Mutations in an antibody Fv directed at a YdhG-like domain-containing protein

A loop tryptophan, set between an alanine and an asparagine, is the most distinctive residue of the site examined here on a YdhG-like domain-containing protein from the Terrabacteria group. The binder is an antibody Fv with chains VH and VL. All structures and outcomes described are computed predictions, and none has been checked by experiment.

Target sequence: METFEEYLATVPEEQVPRFQEIFAWVEETFPTLKRRVAWNQPMYTDHGTFIIGFSSAKKHLSVSPEVAGMKKFHEALTDAGYQPTSHLFRIPWNKPVNWALLQEIIVFNIQDKADHDKFWR

Starting design: VH: QVQLVESGGGVVRPGRSLRLSCAASGFDDDDDYDNWVRQAPGKGLEWVAYIRSLVDNKYYRDSVKGRFTISRDDSKNTLYLQMNSLRTEDTAVYYCARNDYVYPGEFPFYNGMAVWGLGTTVTVSS VL: DIVMTQSPLSLSVTPGEPASISCRSSQSLRNSDGGDQLDWYLQKPGHSPQLLIYLAYYRFSGVPDRFSGSGSGTEYTLKISRVEAEDVGVYYCMQSLDNRRTFGQGTKLEIK

Folding the sequences together gives this model.
Amino acid sequence: METFEEYLATVPEEQVPRFQEIFAWVEETFPTLKRRVAWNQPMYTDHGTFIIGFSSAKKHLSVSPEVAGMKKFHEALTDAGYQPTSHLFRIPWNKPVNWALLQEIIVFNIQDKADHDKFWR
Amino acid sequence: QVQLVESGGGVVRPGRSLRLSCAASGFDDDDDYDNWVRQAPGKGLEWVAYIRSLVDNKYYRDSVKGRFTISRDDSKNTLYLQMNSLRTEDTAVYYCARNDYVYPGEFPFYNGMAVWGLGTTVTVSS
Amino acid sequence: DIVMTQSPLSLSVTPGEPASISCRSSQSLRNSDGGDQLDWYLQKPGHSPQLLIYLAYYRFSGVPDRFSGSGSGTEYTLKISRVEAEDVGVYYCMQSLDNRRTFGQGTKLEIK
């Protein structure tokens, strides 16, 4: 699997518009981020390092900002109702995306990983 | 706490049917791959089938195709294996196993078998 | 189906010594995006299997760091840097590249 379009062909059709909305928003808001498919999942990178990844589940969109992002934003994610785990947070399909929070998370990872030269932290 | 509990095993004669159940608890709905794996007495592990709950795709090993049916009831969080036309070579402990995104280290995108049940025994003998 | 071949099938190790188990596949397990679709499991005597290493390299939660995975393509290795008594059991590799998953035959590890 090499493209975001190939990934979207494998998820429930009703989820596709939410993925497309998020991808368009990320690319408009952060034009320096690059698309990457790895382990059959859509993600964004900056200078070859992982910034944020997305995956489909039945009741929610799963989002990974690495463990450091999860630790940094755990309280804010809990307050948003996004059910944080050690590695993921979850945006229910029936809840709106908190764009301000998503932006803070991506900005944090871009800044914190600015000098990072490996794919993972 | 994540748990899988199998039931429905027993002793039956060749040609008969059994339905195995696997009740899941403590999971969230990120888990998308549900497997049945069997182990004949004194033998190794043998994958039997899996179902993707997200898109309802089913896959089977060749030796059980047409005889076994994997299915899932999402409202009961329960995986099933309907086993028809049982043969003596189907005698085994049957495990259910599934992925859990919470457990894989830095890689939340794992679709293998992170969580296993204790197994249920199926004996097919005349 | 993808055939998985383990070597050795049986291994007797003195406590504190290293152990190495090989797994060979009949075709490459490397995904088009570069990931290796190979897992390692341990079945201790009288227990259900447990995940040790996923995607060839990554230790599952709670697995001691004396366990490591390596390899790529068609050849993979599980290493135990210092075998302990609790490591006794049967080790299996499994491929998840194909929809019809397959296990190796198993490698029985015993304490000498």

Numbering is sequential along each chain. In the starting design, VH Asp28 and Asp30 form salt bridges with target Arg90, the second VH loop lies against target Pro12 and Lys58, and the third VH loop meets target Gln41, Val67, Leu88 and Trp120. The first VL loop reaches target Met1 and the stretch around Trp39, the tryptophan noted above. Each trial is compared with the working design, meaning the best one so far.

Trial 1 combines VH Asp28Trp and VH Leu54Trp, and predicted affinity falls sharply. Beforehand, VH Asp28 pairs with target Arg90, and VH Leu54 rests against target Pro12, Ala57 and Lys58. The mutant cannot be placed reliably on the target, so its contacts are unknown. Lost charge and added bulk are both plausible causes, but the mutations cannot be judged separately.

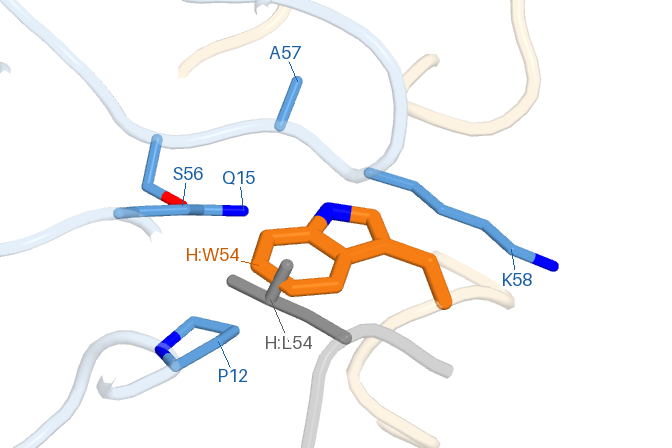
VH Leu54Trp beside target Pro12, Ala57 and Lys58, with the old side chain in gray, the new one in orange and target residues in blue. Each close-up shows one of several predicted models, with close polar atoms joined by dashes; the text follows the consensus of the predictions, so the two can differ.

Trial 2 pairs VH Phe109Ser with VL Asp33Leu, and the predicted effect is strongly negative. The original VH phenylalanine touches target Gln41, while the VL aspartate lies against target Ala38 and hydrogen-bonds to the backbone of Trp39 and Asn40. No dependable binding geometry emerges for the mutant. Serine lacks the ring's surface and a leucine side chain cannot accept hydrogen bonds, so either mutation may contribute.

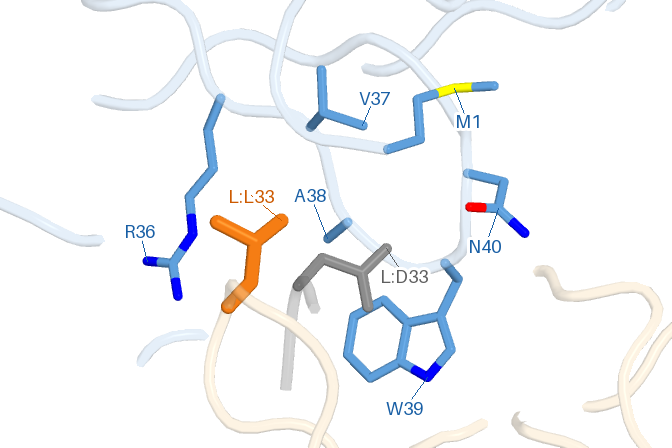
VL Asp33Leu with target Ala38, Trp39 and Asn40.

In trial 3, VL Asp33Phe is made alone, and predicted affinity decreases. The placement of the Fv is again uncertain. Since phenylalanine, like leucine, cannot reproduce the aspartate's hydrogen bonds, the likely inference is that the target backbone at Trp39 and Asn40 prefers a small polar partner.

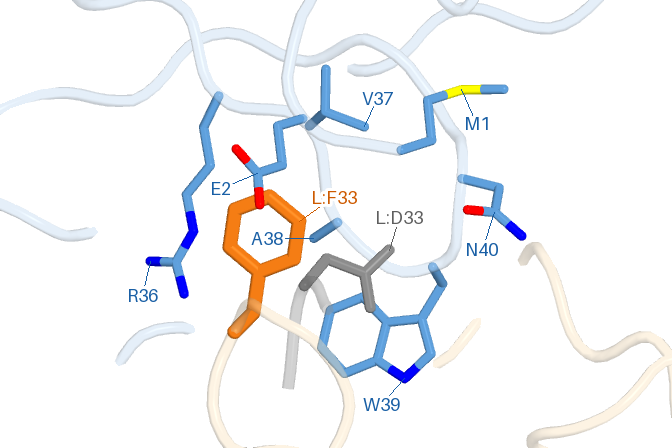
VL Asp33Phe with the target segment from Arg36 to Asn40.

Trial 4 introduces VL Ser32Lys, and predicted affinity rises sharply. The serine hydrogen-bonds to the backbone of target Met1. Lysine keeps that bond, adds one to the backbone of target Val37 and lies against target Glu2. Its length probably brings more partners within reach, and its positive charge suits the neighboring acid. The mutation enters the working design.

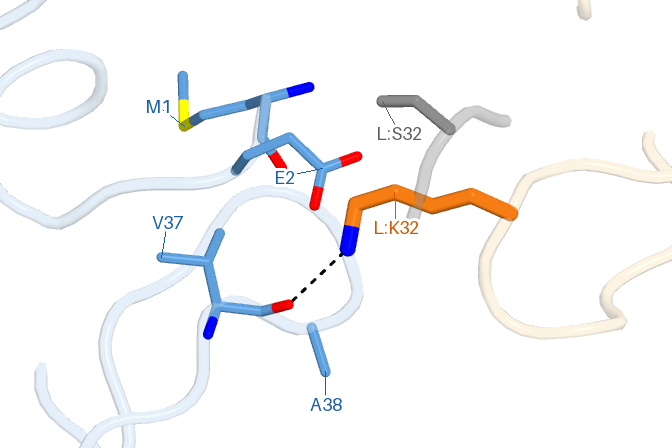
VL Ser32Lys with target Met1, Glu2 and Val37.

With VH Asp31Ile and VH Tyr110Ala in trial 5, predicted affinity is essentially unchanged. The aspartate only grazes target Ser56 and Ala57, and neither the isoleucine nor either residue at VH position 110 holds a lasting contact. Elsewhere, VH Pro104 meets target Trp39, and VH Arg72 is no longer close to the similarly charged target Lys58. Both mutated positions appear peripheral at this stage, and neither mutation is kept.

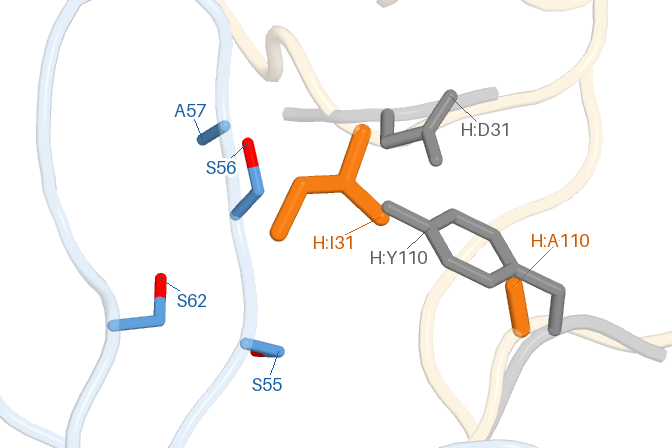
VH Asp31Ile and VH Tyr110Ala with target Ser55, Ser56, Ala57 and Ser62.

Trial 6 tests VH Leu54Gln, and predicted affinity falls. Glutamine hydrogen-bonds to the side chain and backbone of target Ser56 and still touches Ala57, but gives up the leucine's packing against Pro12 and Lys58. The contacts of VH Asp29, Asp30 and Ser53 with target Lys59, His60 and Lys58, respectively, also disappear. The new polar bonds apparently do not repay the loss of a nonpolar fit that may also steady neighboring residues.

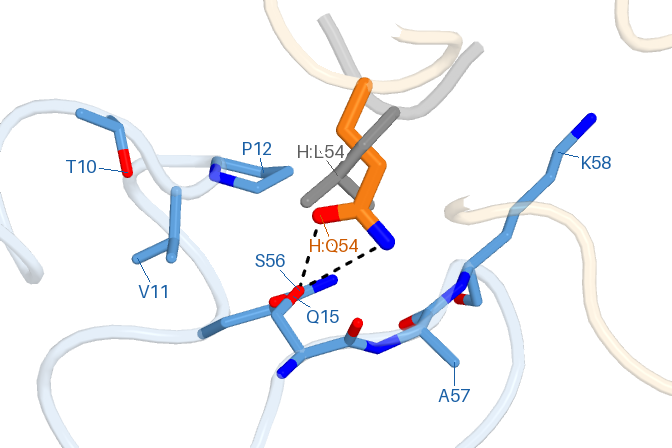
VH Leu54Gln with target Pro12, Ser56, Ala57 and Lys58.

For VH Arg52Tyr and VH Ser53Asp, made together in trial 7, the predicted effect is negative. VH position 52 exchanges a marginal contact with target Thr10 for an equally faint one with Ser56. At VH position 53, a salt bridge to target Lys58 replaces a backbone hydrogen bond. VH Asp31 gains contact with target Ala57, but VH Leu54 leaves target Pro12 and VH Asp29 leaves target Lys59. As in trial 6, lost packing may outweigh a new polar interaction.

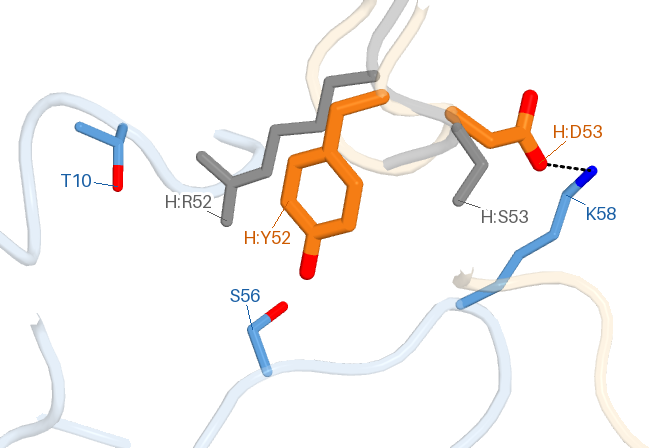
VH Arg52Tyr and VH Ser53Asp with target Thr10, Ser56 and Lys58.

Trial 8 combines VH Asp30His with VL Lys32Val, and predicted affinity decreases greatly. Neither new residue engages the target consistently. The aspartate's links to target His60 and Arg90 are lost, as are the lysine's contacts with target Met1, Glu2 and Val37. Separate parts of the interface suffer at once, and their shares of the loss are unresolved.

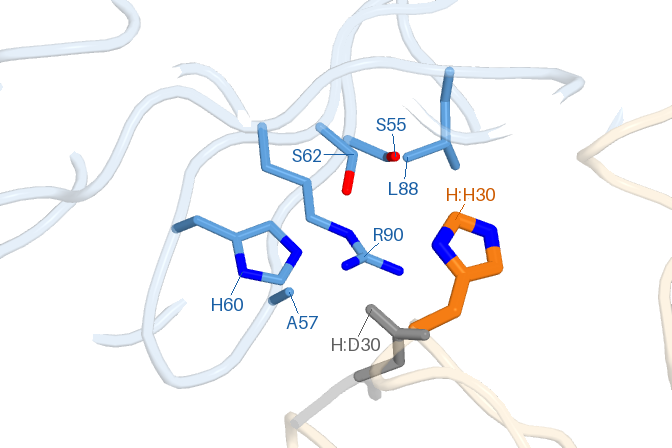
VH Asp30His with target His60, Ser62, Leu88 and Arg90.

Trial 9 brings in VH Asn57Lys and VH Tyr110Phe, and predicted affinity increases. Neither position has a persistent target contact before or after. VH Ser53 trades its backbone hydrogen bond with target Lys58 for a side-chain one, and VH Glu106 loses contact with target Trp120. These small changes do not explain the gain. Both mutations are carried forward.

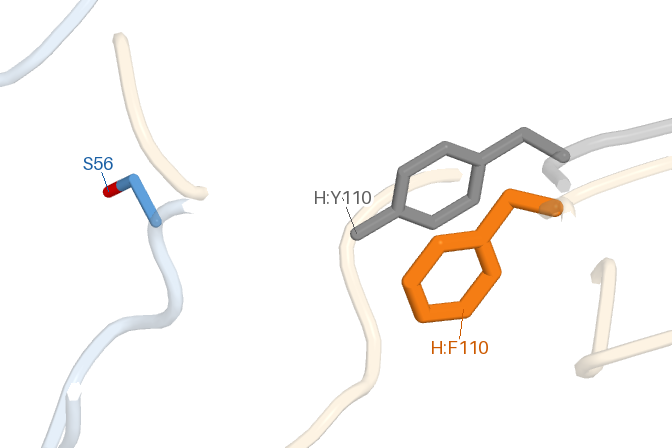
VH Tyr110Phe with target Ser56.

In trial 10, VH Tyr33Arg accompanies VH Phe107Gly, and predicted affinity falls. VH position 33 has no stable contact with either side chain, whereas the phenylalanine lies against target Trp39, Gln41, Met43 and Trp120. Glycine retains none of this packing. The Fv shifts, and VH Asp30 moves from target His60 and Arg90 to Lys58 and Lys59. Removal of the ring is the likelier cause, although this trial does not isolate it.

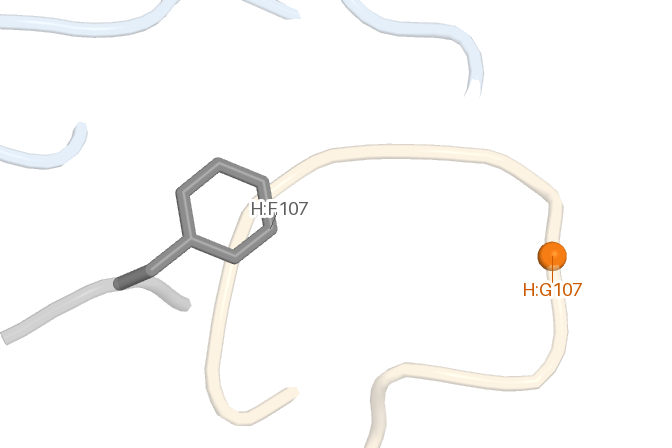
VH Phe107Gly, with the old binder laid onto the new pose and no target residue near enough to draw.

Trial 11 makes VH Asp28Glu and VH Phe109Ile, and the predicted effect is positive. The glutamate only brushes target Arg90, but VH Asp29 takes over the salt bridge. Isoleucine rests against target Trp39, as the phenylalanine does just before this trial. Meanwhile VH Phe107 leaves target Trp39 and gains Phe50 and Gly53, and VH Pro108 loses target Ser64. A smaller neighbor may let VH Phe107 settle better against the target's strands, though neither mutation can be credited alone. Both join the working design.

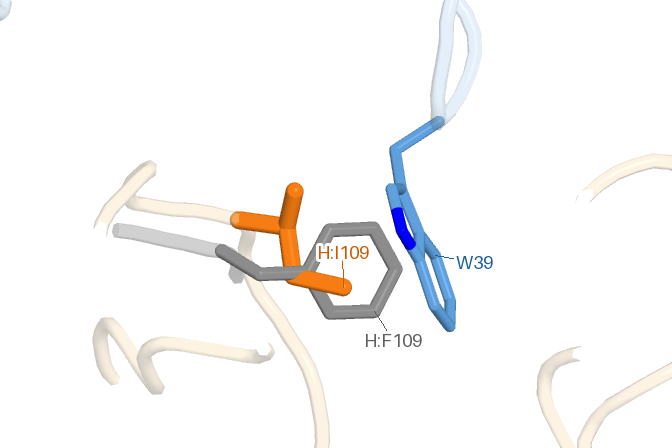
VH Phe109Ile with target Trp39.

Trial 12 couples VH Phe107Gly with VL Arg101Pro, and predicted affinity falls steeply. In the working design, the ring now contacts target Gln41, Met43, Phe50, Gly53, Ser64 and Trp120, while glycine scarcely reaches Ser64 and Trp120. VL position 101 has no regular contact in either form. VH Pro104 and Pro108 also lose their packing on target Trp39 and Leu88, and a new salt bridge from VL Asp33 to target Arg36 evidently does not compensate.

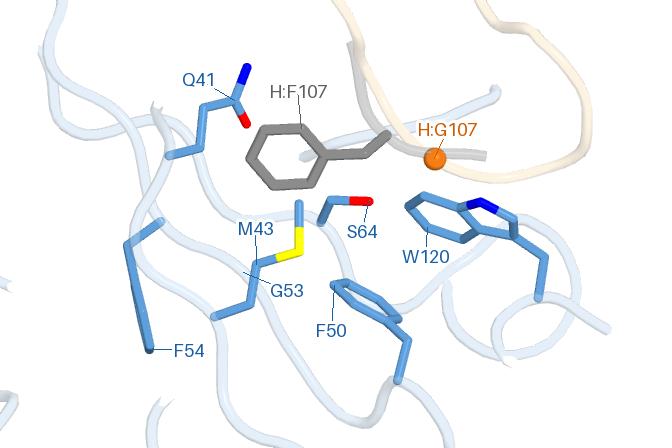
VH Phe107Gly with target Gln41, Met43, Phe50, Gly53, Ser64 and Trp120.

Trial 13 makes VH Phe107Gly alone, with a large decrease in predicted affinity. Only a faint contact with target Trp120 remains at this position, and VH Tyr101 and Pro104 come away from target Leu88 and Trp39. This mutation is therefore sufficient for a large loss. The ring probably anchors the loop, and glycine's flexibility may loosen it further.

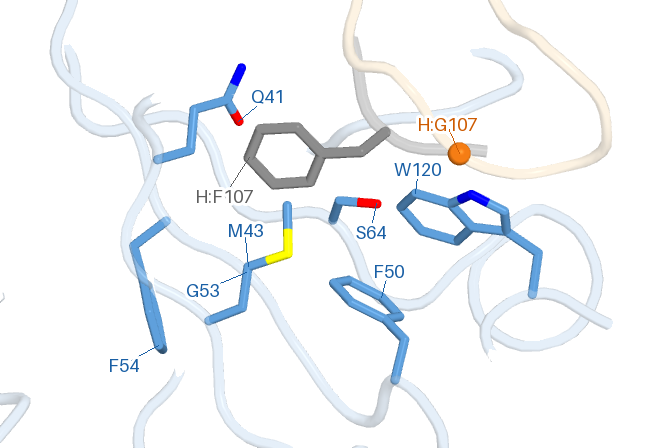
VH Phe107Gly shown among target Gln41, Met43, Phe50 and Trp120.

Trial 14 joins VH Tyr103Phe and VH Glu106Arg, and the predicted effect is strongly negative. The glutamate sits near target Glu66, an apparent charge conflict, but it also packs against Glu66 and Val67 and hydrogen-bonds to the Val67 backbone. Arginine abandons these contacts for target Trp120. At VH position 103, contact with target His87 fades, and VH Asp30 and Asp31 lose their bonds to target His60 and Lys58. The glutamate's contacts may be worth more than relief from repulsion, although the missing tyrosine hydroxyl could also matter.

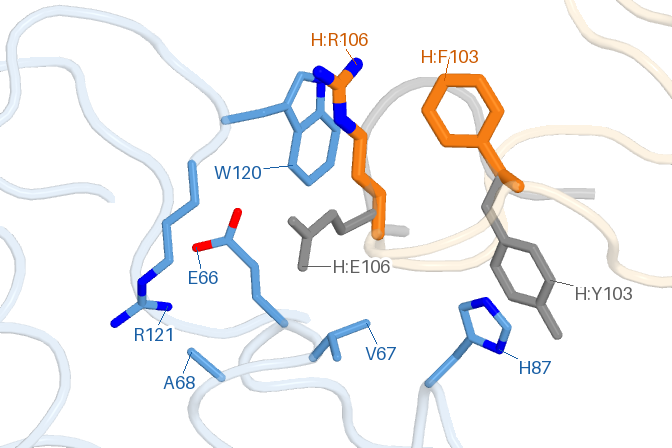
VH Tyr103Phe and VH Glu106Arg with target Glu66, Val67, His87 and Trp120.

With VH Asp30Ile in trial 15, predicted affinity falls sharply. The aspartate hydrogen-bonds to target His60, whereas isoleucine finds no lasting partner. VH Asp29 moves against that histidine, but VH Asp31 loses its salt bridge to target Lys58 and VH Val55 leaves target Pro12. Consistent with the histidine in trial 8, this suggests that a short hydrogen-bond acceptor here helps position the surrounding loops.

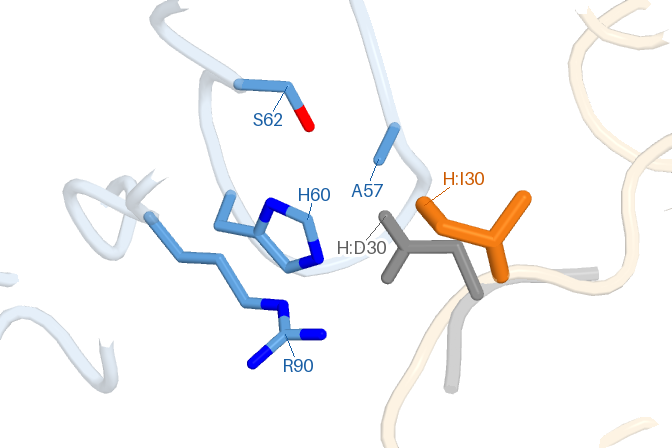
VH Asp30Ile with target Ala57, His60, Ser62 and Arg90.

The best design overall is the working design from trial 11. It carries VH Asp28Glu, Asn57Lys, Phe109Ile and Tyr110Phe together with VL Ser32Lys. Its predicted affinity is far above that of the start, and its interface is modelled with confidence.

Final design: VH: QVQLVESGGGVVRPGRSLRLSCAASGFEDDDDYDNWVRQAPGKGLEWVAYIRSLVDKKYYRDSVKGRFTISRDDSKNTLYLQMNSLRTEDTAVYYCARNDYVYPGEFPIFNGMAVWGLGTTVTVSS VL: DIVMTQSPLSLSVTPGEPASISCRSSQSLRNKDGGDQLDWYLQKPGHSPQLLIYLAYYRFSGVPDRFSGSGSGTEYTLKISRVEAEDVGVYYCMQSLDNRRTFGQGTKLEIK

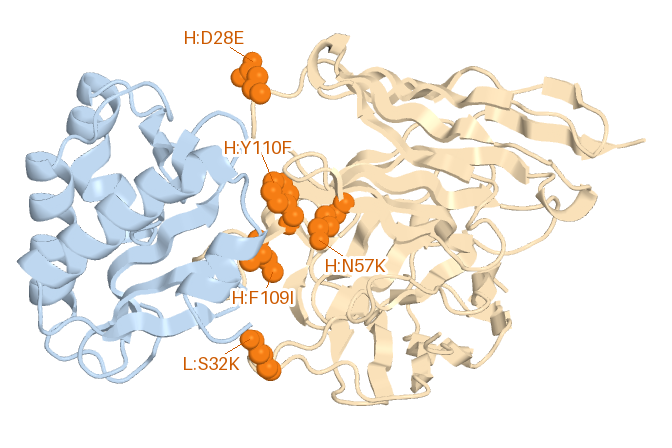
The final complex, with the target in pale blue, the binder in pale orange and side chains that differ from the start as orange spheres.

The predictions favor a binder that sets an aromatic side chain, VH Phe107, against the target surface formed by Gln41, Met43, Phe50, Gly53, Ser64 and Trp120. Nonpolar packing supports it, with VH Pro104 and Ile109 on target Trp39 and VH Tyr101 and Pro108 on target Leu88. A moderately sized hydrophobic residue, VH Leu54, suits the patch at target Pro12. Among polar positions, the predictions favor aspartate at VH 30 for target His60, neighboring acids for target Arg90 and Lys58, and aspartate at VL 33 for the target Trp39 backbone. They also favor a long, positive side chain at VL 32, where lysine forms a salt bridge with target Glu2 in the final model.

The changes to avoid, on these predictions, are removing the ring at VH 107, putting hydrophobic residues at VH 30 or VL 33, and trading the packing of VH Leu54 for hydrogen bonds. Tryptophans at VH 28 and 54 and charge reversal at VH Glu106 also look unfavorable, although that evidence comes only from paired mutations.